# Fitting a nanobody to the helices of a sigma-70 domain

How do you cover a greasy patch that is ringed with charges? The site on this target, an RNA polymerase sigma-70 region 2 domain-containing protein from Agathobacter, is a mostly helical surface where leucines and isoleucines lie among lysines, arginines and other polar residues. A binder has to deal with both kinds of chemistry at close quarters.

Target sequence: MNEKISDQKIVRHYLDRLESAILETKNKYGKLINLIAYNILCSKNDADEYENDTYLNVWNSIPPNEPENLKAYCLRISRNLAIKRYRYNSAQKRDNSKQLSLEK

Starting nanobody: EVQLVESGGGLVQPGGSLRLSCTASGMISDFFVMGWYRQAPGNQRELAATINWIGITRYADSVKGRFTISRDKNTVYLQMNSLKPEDTAVYYCHLQDIGLGDDPDNYWGQGTQVTVSS

Modelled complex:
Amino acid sequence: MNEKISDQKIVRHYLDRLESAILETKNKYGKLINLIAYNILCSKNDADEYENDTYLNVWNSIPPNEPENLKAYCLRISRNLAIKRYRYNSAQKRDNSKQLSLEK
Amino acid sequence: EVQLVESGGGLVQPGGSLRLSCTASGMISDFFVMGWYRQAPGNQRELAATINWIGITRYADSVKGRFTISRDKNTVYLQMNSLKPEDTAVYYCHLQDIGLGDDPDNYWGQGTQVTVSS
Repeated sequence: MNEKISDQKIVRHYLDRLESAILETKNKYGKLINLIAYNILCSKNDADEYENDTYLNVWNSIPPNEPENLKAYCLRISRNLAIKRYRYNSAQKRDNSKQLSLEK
Repeated sequence: EVQLVESGGGLVQPGGSLRLSCTASGMISDFFVMGWYRQAPGNQRELAATINWIGITRYADSVKGRFTISRDKNTVYLQMNSLKPEDTAVYYCHLQDIGLGDDPDNYWGQGTQVTVSS
């Protein structure tokens, strides 16, 4: 296959507000972004949702950010979004269990 | 290149316990999953347990409540309690690194034999 587009060029496309940058990011790193979310959430549907949220977050944060390492940037965002959801899910399970226990 | 060094296998009676360990060396990113897969004769290799970089664990249904996976830095442990003859298999340490390349990298240990026999 042909060489993939460079991270620097993709970041340039984000800075230029070219929506093609989203597809370029997905083509290069989507598998990794999805795996990060999946390994935290253990759900294919949730991983797919949070992959998409990752792209939105990257789009809205470049600019003003200009990451030197686009891969690491995207993977950190995927991780952070998935952890937030994971912790919300865990807290909700504890609250529901506590409520049921008090009701007898 | 990542190398995985396993230890802890052996022969044990039903109801007994074993503790497997596996140490990874080499360049590993902040995004990795370590774990144990097992393969009995005539079967496909199957997941036993995994632990990811933030400590979230997953277990096969067949080992839940009996096996416990834990990690200290680049060393993963599998505590196997209440062992049954069905647990007899070669246990392989596995590491998947998600963060170093453009694709996930997968590494396997050489395997350690666990035999549960009356």

Numbering runs sequentially along each chain, without an antibody scheme. Of the nanobody's binding loops, CDR1 faces target I36, N39, L75 and R79, CDR2 gathers around target N39 and I40, and CDR3 meets target K31, L32, L35, I36 and K71.

Every structure and outcome here is computed, with nothing measured in a lab. Each step makes substitutions in the baseline, the best binder so far, and they carry forward only if predicted affinity increases.

## The CDR2 tryptophan and the far end of CDR3

Problem: What happens when the binder takes W53Y in CDR2 and D102F in CDR3?

Solution: Predicted affinity is much lower. Y53 keeps the tryptophan's contacts with target I36, N39 and I40, adds a hydrogen bond to the I36 backbone, and reaches R79. F102 rests against target K4, K28 and Y29, which the aspartate only grazes, while binder P104 loses target K31. The added contacts do not explain the drop, and neither substitution can be blamed alone.

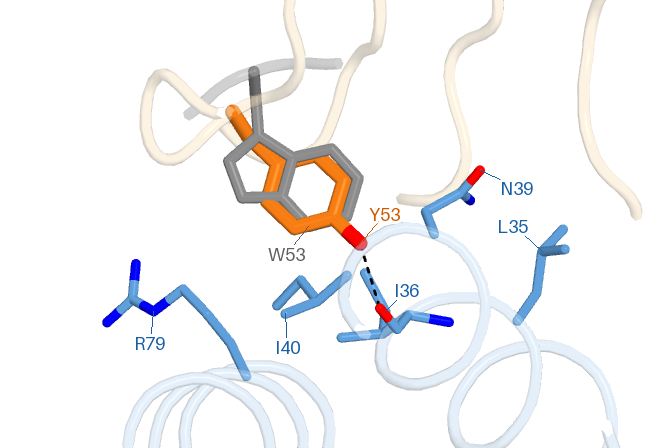
W53Y, with the old side chain in gray, the new one in orange, and target L35, I36, N39, I40 and R79 in blue. Here and below, any dashes link polar atoms that lie close in one sampled model; the text goes by what most predictions agree on, which may be fewer bonds.

Problem: How does W53Y fare alongside P104I in CDR3?

Solution: Predicted affinity decreases. Y53 makes the same contacts as in the previous step. I104 keeps the proline's contact with target L35 but loses K31, and binder V33 parts from target N39. Either substitution could be responsible.

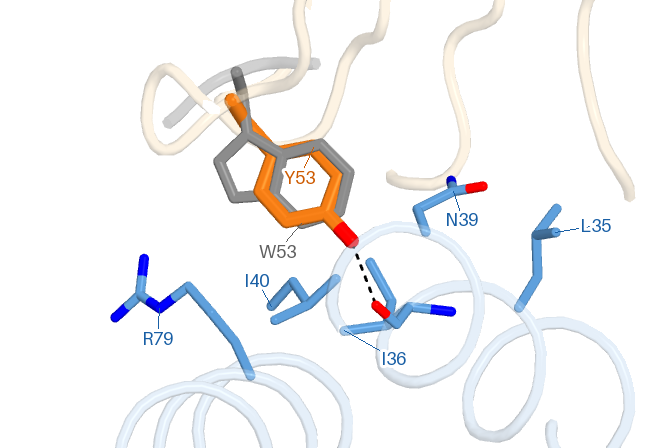
W53Y beside target L35, I36, N39, I40 and R79.

Problem: What does P104V do by itself?

Solution: It lowers predicted affinity. Like isoleucine, valine touches target L35 and gives up K31. Proline's ring also restricts the backbone, so it may hold CDR3 in a shape that these branched residues do not maintain.

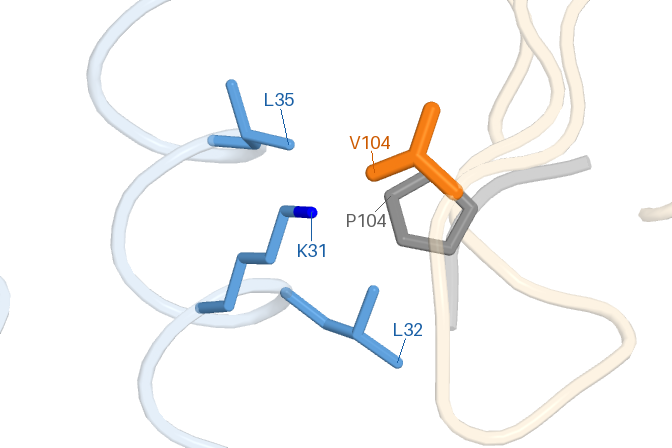
P104V with target K31, L32 and L35.

## Around target Y38, N39 and I40

Problem: V33I adds a carbon to a CDR1 side chain. What follows?

Solution: Predicted affinity is lower. Both valine and isoleucine sit against target N39, so the contacts offer no clear reason. The space may simply suit the smaller residue.

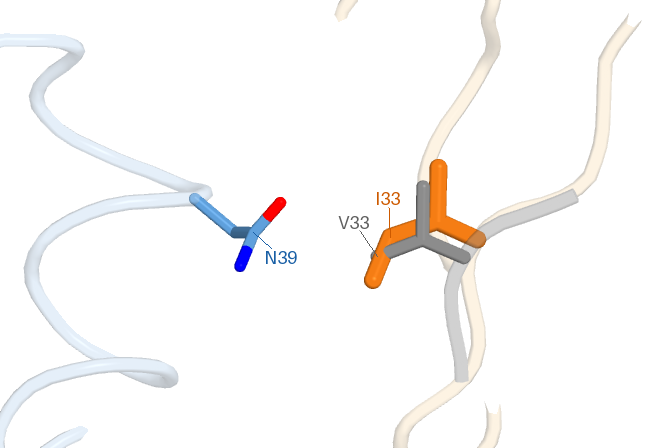
V33I next to target N39.

Problem: What comes of R58K, which swaps one positive residue for another in CDR2?

Solution: The swap decreases predicted affinity. Lysine still touches target C42 but lacks arginine's hydrogen bond to target Y38. The reach and geometry of arginine's guanidinium group probably supply something that charge alone cannot.

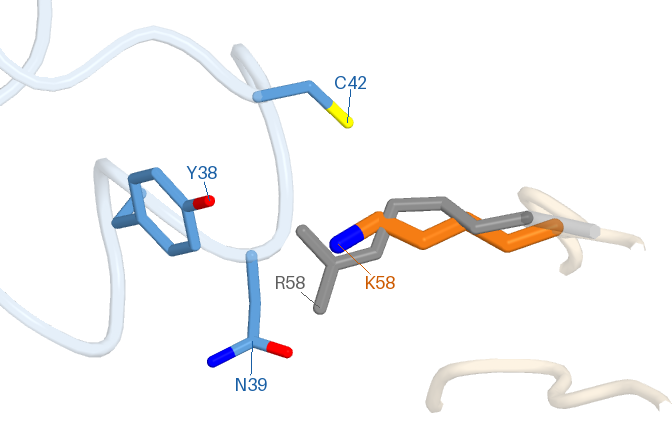
R58K with target Y38, N39 and C42.

Problem: How does the interface respond to I54V in CDR2?

Solution: Predicted affinity goes down. Isoleucine spans target I40 and I83, whereas the shorter valine reaches only I83. Bridging these hydrophobic residues appears to take a longer side chain.

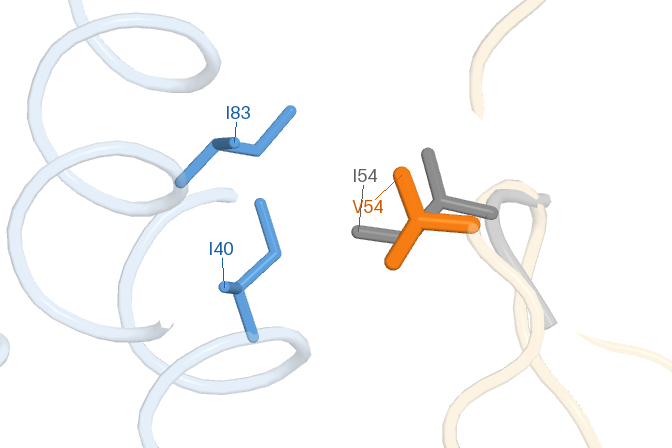
I54V beside target I40 and I83.

## The CDR3 backbone at target K71

Problem: What is the effect of giving position 99 a side chain with G99T?

Solution: Predicted affinity decreases sharply. Threonine keeps glycine's backbone hydrogen bond to target K71 and gains contact with target L75. However, binder I98 loses target I36, and binder L100 loses its own backbone bond to K71. The branched side chain seems to disturb its neighbors in the loop.

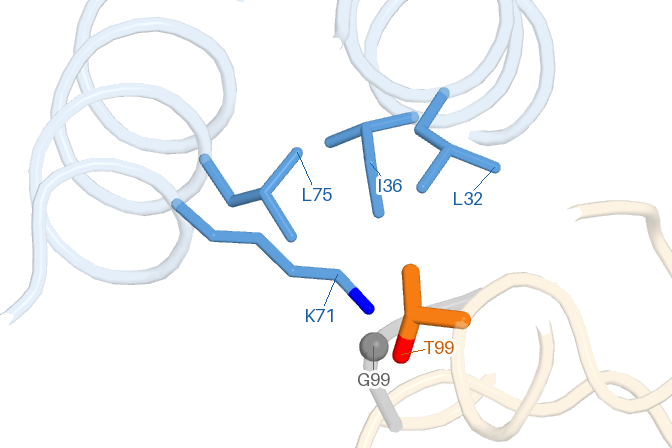
G99T among target L32, I36, K71 and L75.

## CDR1 and CDR2 across the helical face

Problem: What do I54L and I56M do together in CDR2?

Solution: Predicted affinity increases, and the pair joins the baseline. L54 touches target I40 and I83, and M56 touches target I40 and Y86, just as the isoleucines do. Leucine and methionine lack a branch next to the backbone and may settle more comfortably on this surface. The unchanged contacts cannot confirm that, and the step does not separate the two substitutions.

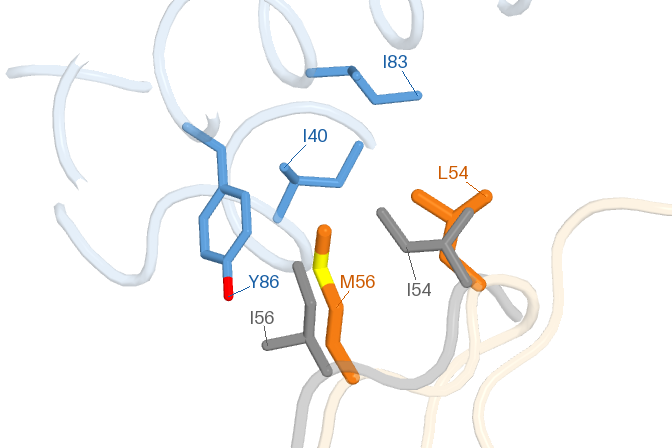
I54L and I56M with target I40, I83 and Y86.

Problem: F31Y puts a hydroxyl on a CDR1 ring. Does it matter?

Solution: Predicted affinity is higher, so Y31 is carried forward too. The ring lies against target I36, L75 and R79 before and after. Elsewhere, the hydrogen bond from binder R58 to target Y38, seen in the starting model, reappears. Tyrosine may suit a border between hydrophobic and charged residues, though its own contacts show no new bond.

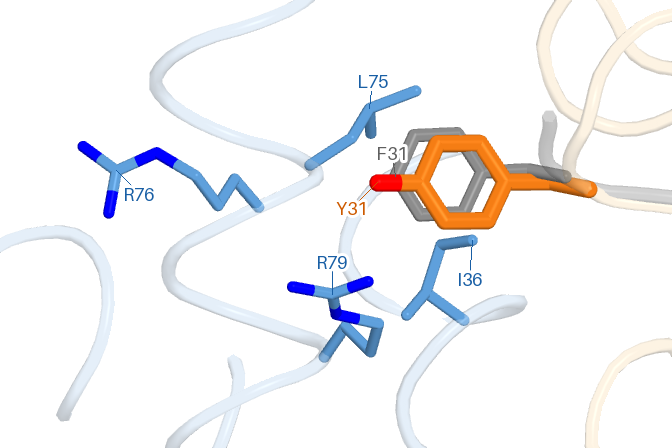
F31Y among target I36, L75, R76 and R79.

Problem: What happens when V33A shortens the CDR1 valine?

Solution: Predicted affinity is far lower. Valine sits against target N39, which alanine hardly reaches. Taken with V33I, this suggests a narrow size preference, with valine between too little and too much.

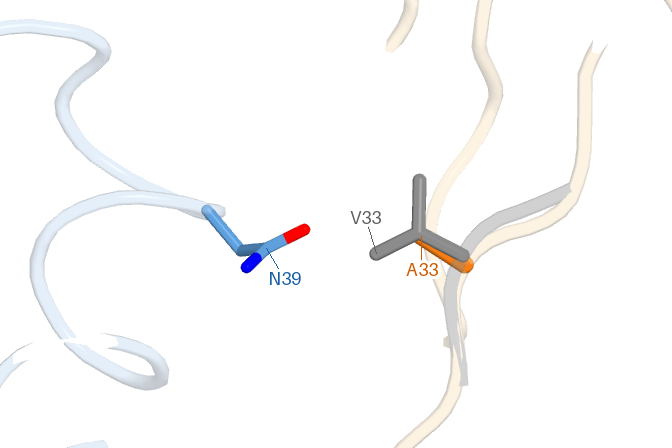
V33A next to target N39.

Problem: How does the binder fare with N52P in CDR2 and D103I in CDR3?

Solution: There is a large decrease in predicted affinity. In the baseline, N52 hydrogen-bonds to the backbone of target N39, and D103 forms a salt bridge with target K31. Neither new side chain has the chemistry for those roles, but the variant cannot be placed reliably, and each substitution's share is unknown.

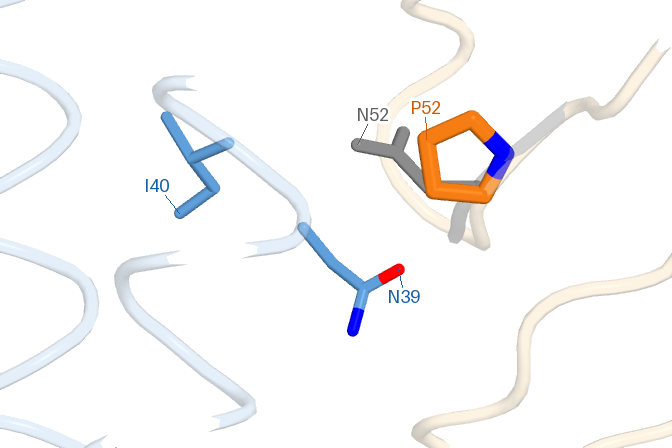
N52P, laid onto the baseline's pose, near target N39 and I40.

Problem: What does M56W, an aromatic substitution in CDR2, bring?

Solution: Predicted affinity drops steeply. Methionine lies against target I40 and Y86, while the tryptophan variant yields no trustworthy binding arrangement. A broad, rigid ring may not fit where a slimmer chain does.

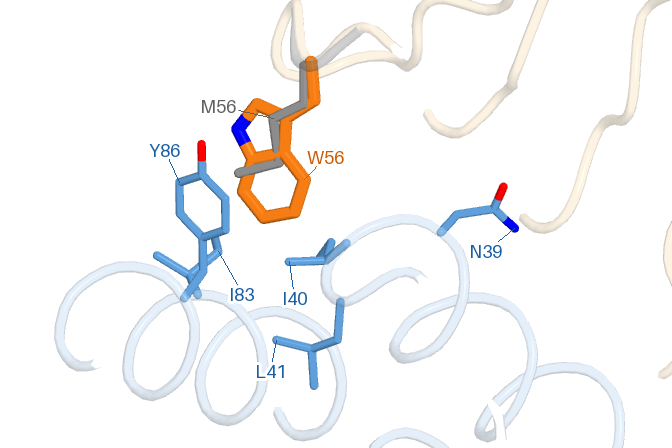
M56W, overlaid on the baseline's pose, with target N39, I40, L41, I83 and Y86.

Problem: Y31E places a negative charge near target R79. What is the result?

Solution: Predicted affinity is much lower. Glutamate forms a salt bridge with R79 and still touches target I36, but the ring's packing against target L75 and R79 is gone. The charge pair apparently cannot repay the loss of a broad aromatic surface.

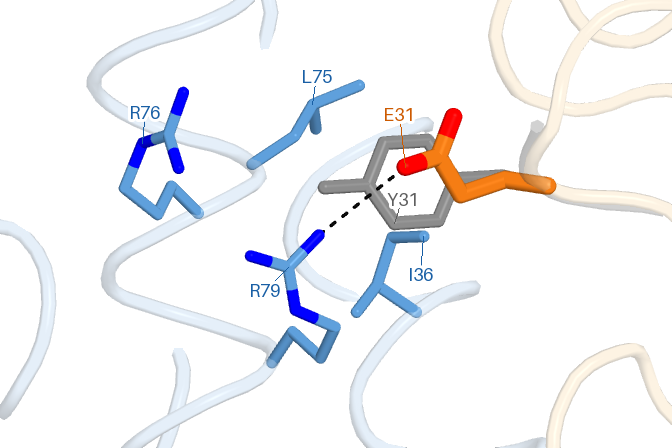
Y31E among target I36, L75, R76 and R79.

## The CDR3 and CDR2 sides of the site

Problem: What happens when CDR3 takes both G99F and P104Y?

Solution: Predicted affinity decreases greatly. In the current baseline, the G99 backbone bonds to target K71, and P104 rests on target L32 and L35. The variant's placement is too uncertain to read contacts from. Replacing glycine and proline could reshape the loop, though this step cannot say which matters more.

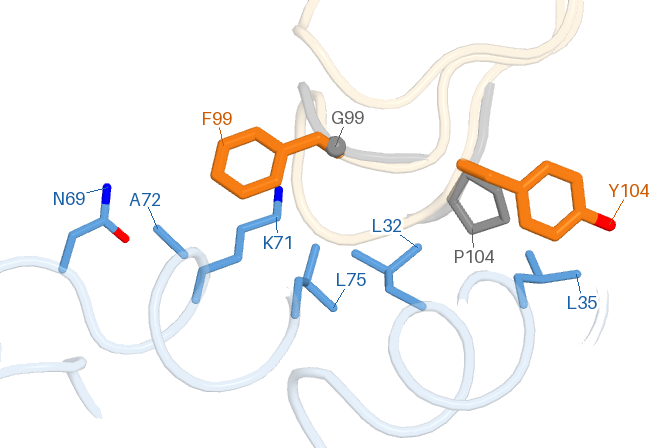
G99F and P104Y with target L32, L35, N69, K71, A72 and L75.

Problem: How does M56N, a polar substitution in CDR2, compare with the baseline?

Solution: Its predicted affinity is far lower, and no dependable model of the complex emerges. A short amide is probably a poor replacement for methionine against target I40 and Y86. Alongside M56W, this points to a need for a medium-sized hydrophobic residue.

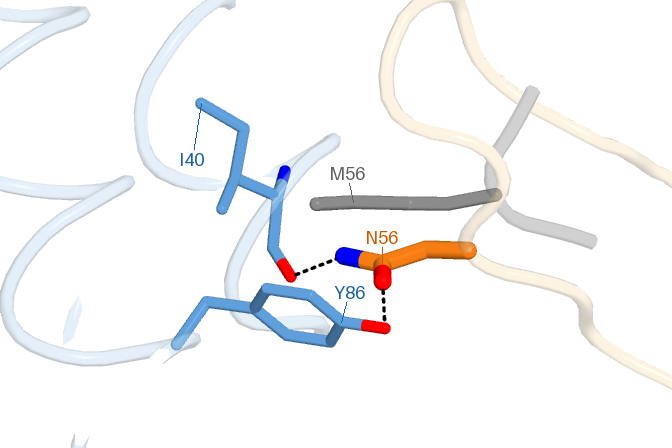
M56N beside target I40 and Y86.

Problem: What does G99F do alone?

Solution: Predicted affinity falls a long way. F99 retains the backbone bond to target K71 and adds packing against target K71, A72 and L75, but binder Y31 loses L75. As with threonine, a side chain here seems to gain its contacts at the expense of other binder residues.

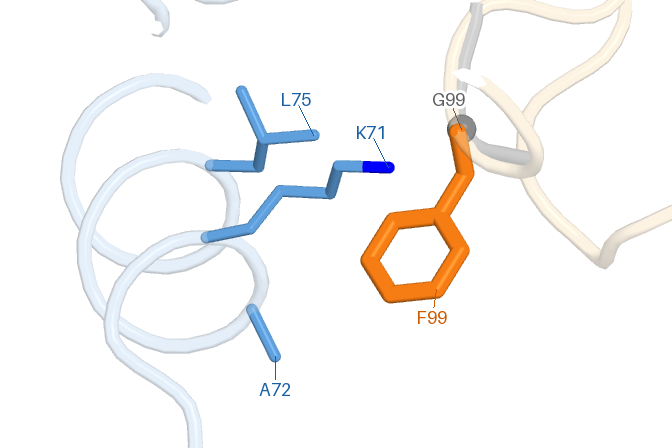
G99F with target K71, A72 and L75.

Problem: Next door in CDR3, what is the effect of I98N?

Solution: Predicted affinity decreases sharply. Isoleucine covers the hydrophobic cluster of target L32, L35 and I36. Where the variant would sit is unclear, but burying an amide there would probably cost hydrogen bonds to water with little in return.

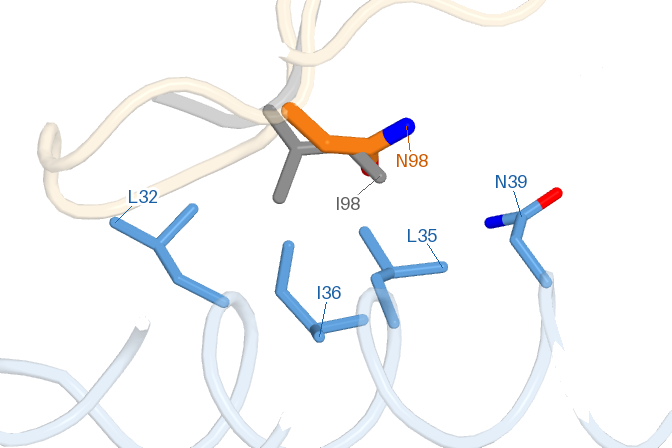
I98N, laid onto the baseline's pose, near target L32, L35, I36 and N39.

Problem: What does N52A change in CDR2?

Solution: Predicted affinity is much lower. Alanine's side chain cannot make asparagine's hydrogen bond to the backbone of target N39, and the prediction does not settle on a reliable complex. With no second substitution involved, this step suggests that the N52 amide matters in its own right.

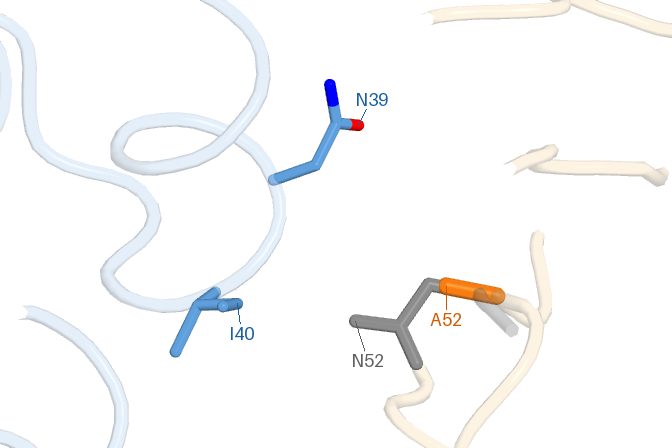
N52A, overlaid on the baseline's pose, with target N39 and I40.

## The whole interface

The best design carries F31Y, I54L and I56M. Its predicted affinity is higher than the starting nanobody's, and its interface is modelled with confidence.

Final sequence: EVQLVESGGGLVQPGGSLRLSCTASGMISDYFVMGWYRQAPGNQRELAATINWLGMTRYADSVKGRFTISRDKNTVYLQMNSLKPEDTAVYYCHLQDIGLGDDPDNYWGQGTQVTVSS

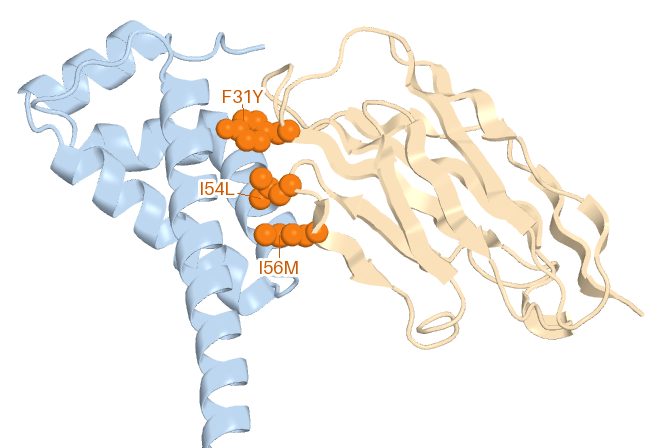
The final complex, with the target in pale blue, the binder in pale orange, and the side chains from F31Y, I54L and I56M as orange spheres.

## What this target wants from a binder

The predictions favor closely fitted hydrophobic side chains over the target's helices. On the binder, that means an aromatic ring at 31, preferably tyrosine, against target I36, L75 and R79, and isoleucine at 98 over target L32, L35 and I36. Positions 54 and 56 call for medium-sized nonpolar residues that cover target I40, I83 and Y86, with leucine and methionine the best pair tried. Valine is the preferred size at 33. W53 is worth keeping, although it is never changed alone.

Around that core, the predictions favor specific hydrogen bonds: binder N52 to the backbone of target N39, binder R58 to target Y38, and the backbone of binder residues 99 to 101 to target K71. Glycine at 99 and proline at 104 appear to support that loop. Binder D102 and D103 form salt bridges with target K4 and K31 in the final model, but no step isolates their value.

The predictions argue against short polar residues at 56 or 98, a bulky ring at 56, a shorter chain at 54, an acid in place of the ring at 31, and added bulk at 99. A new contact is no guarantee of higher predicted affinity here, so check what the rest of the interface gives up to make it.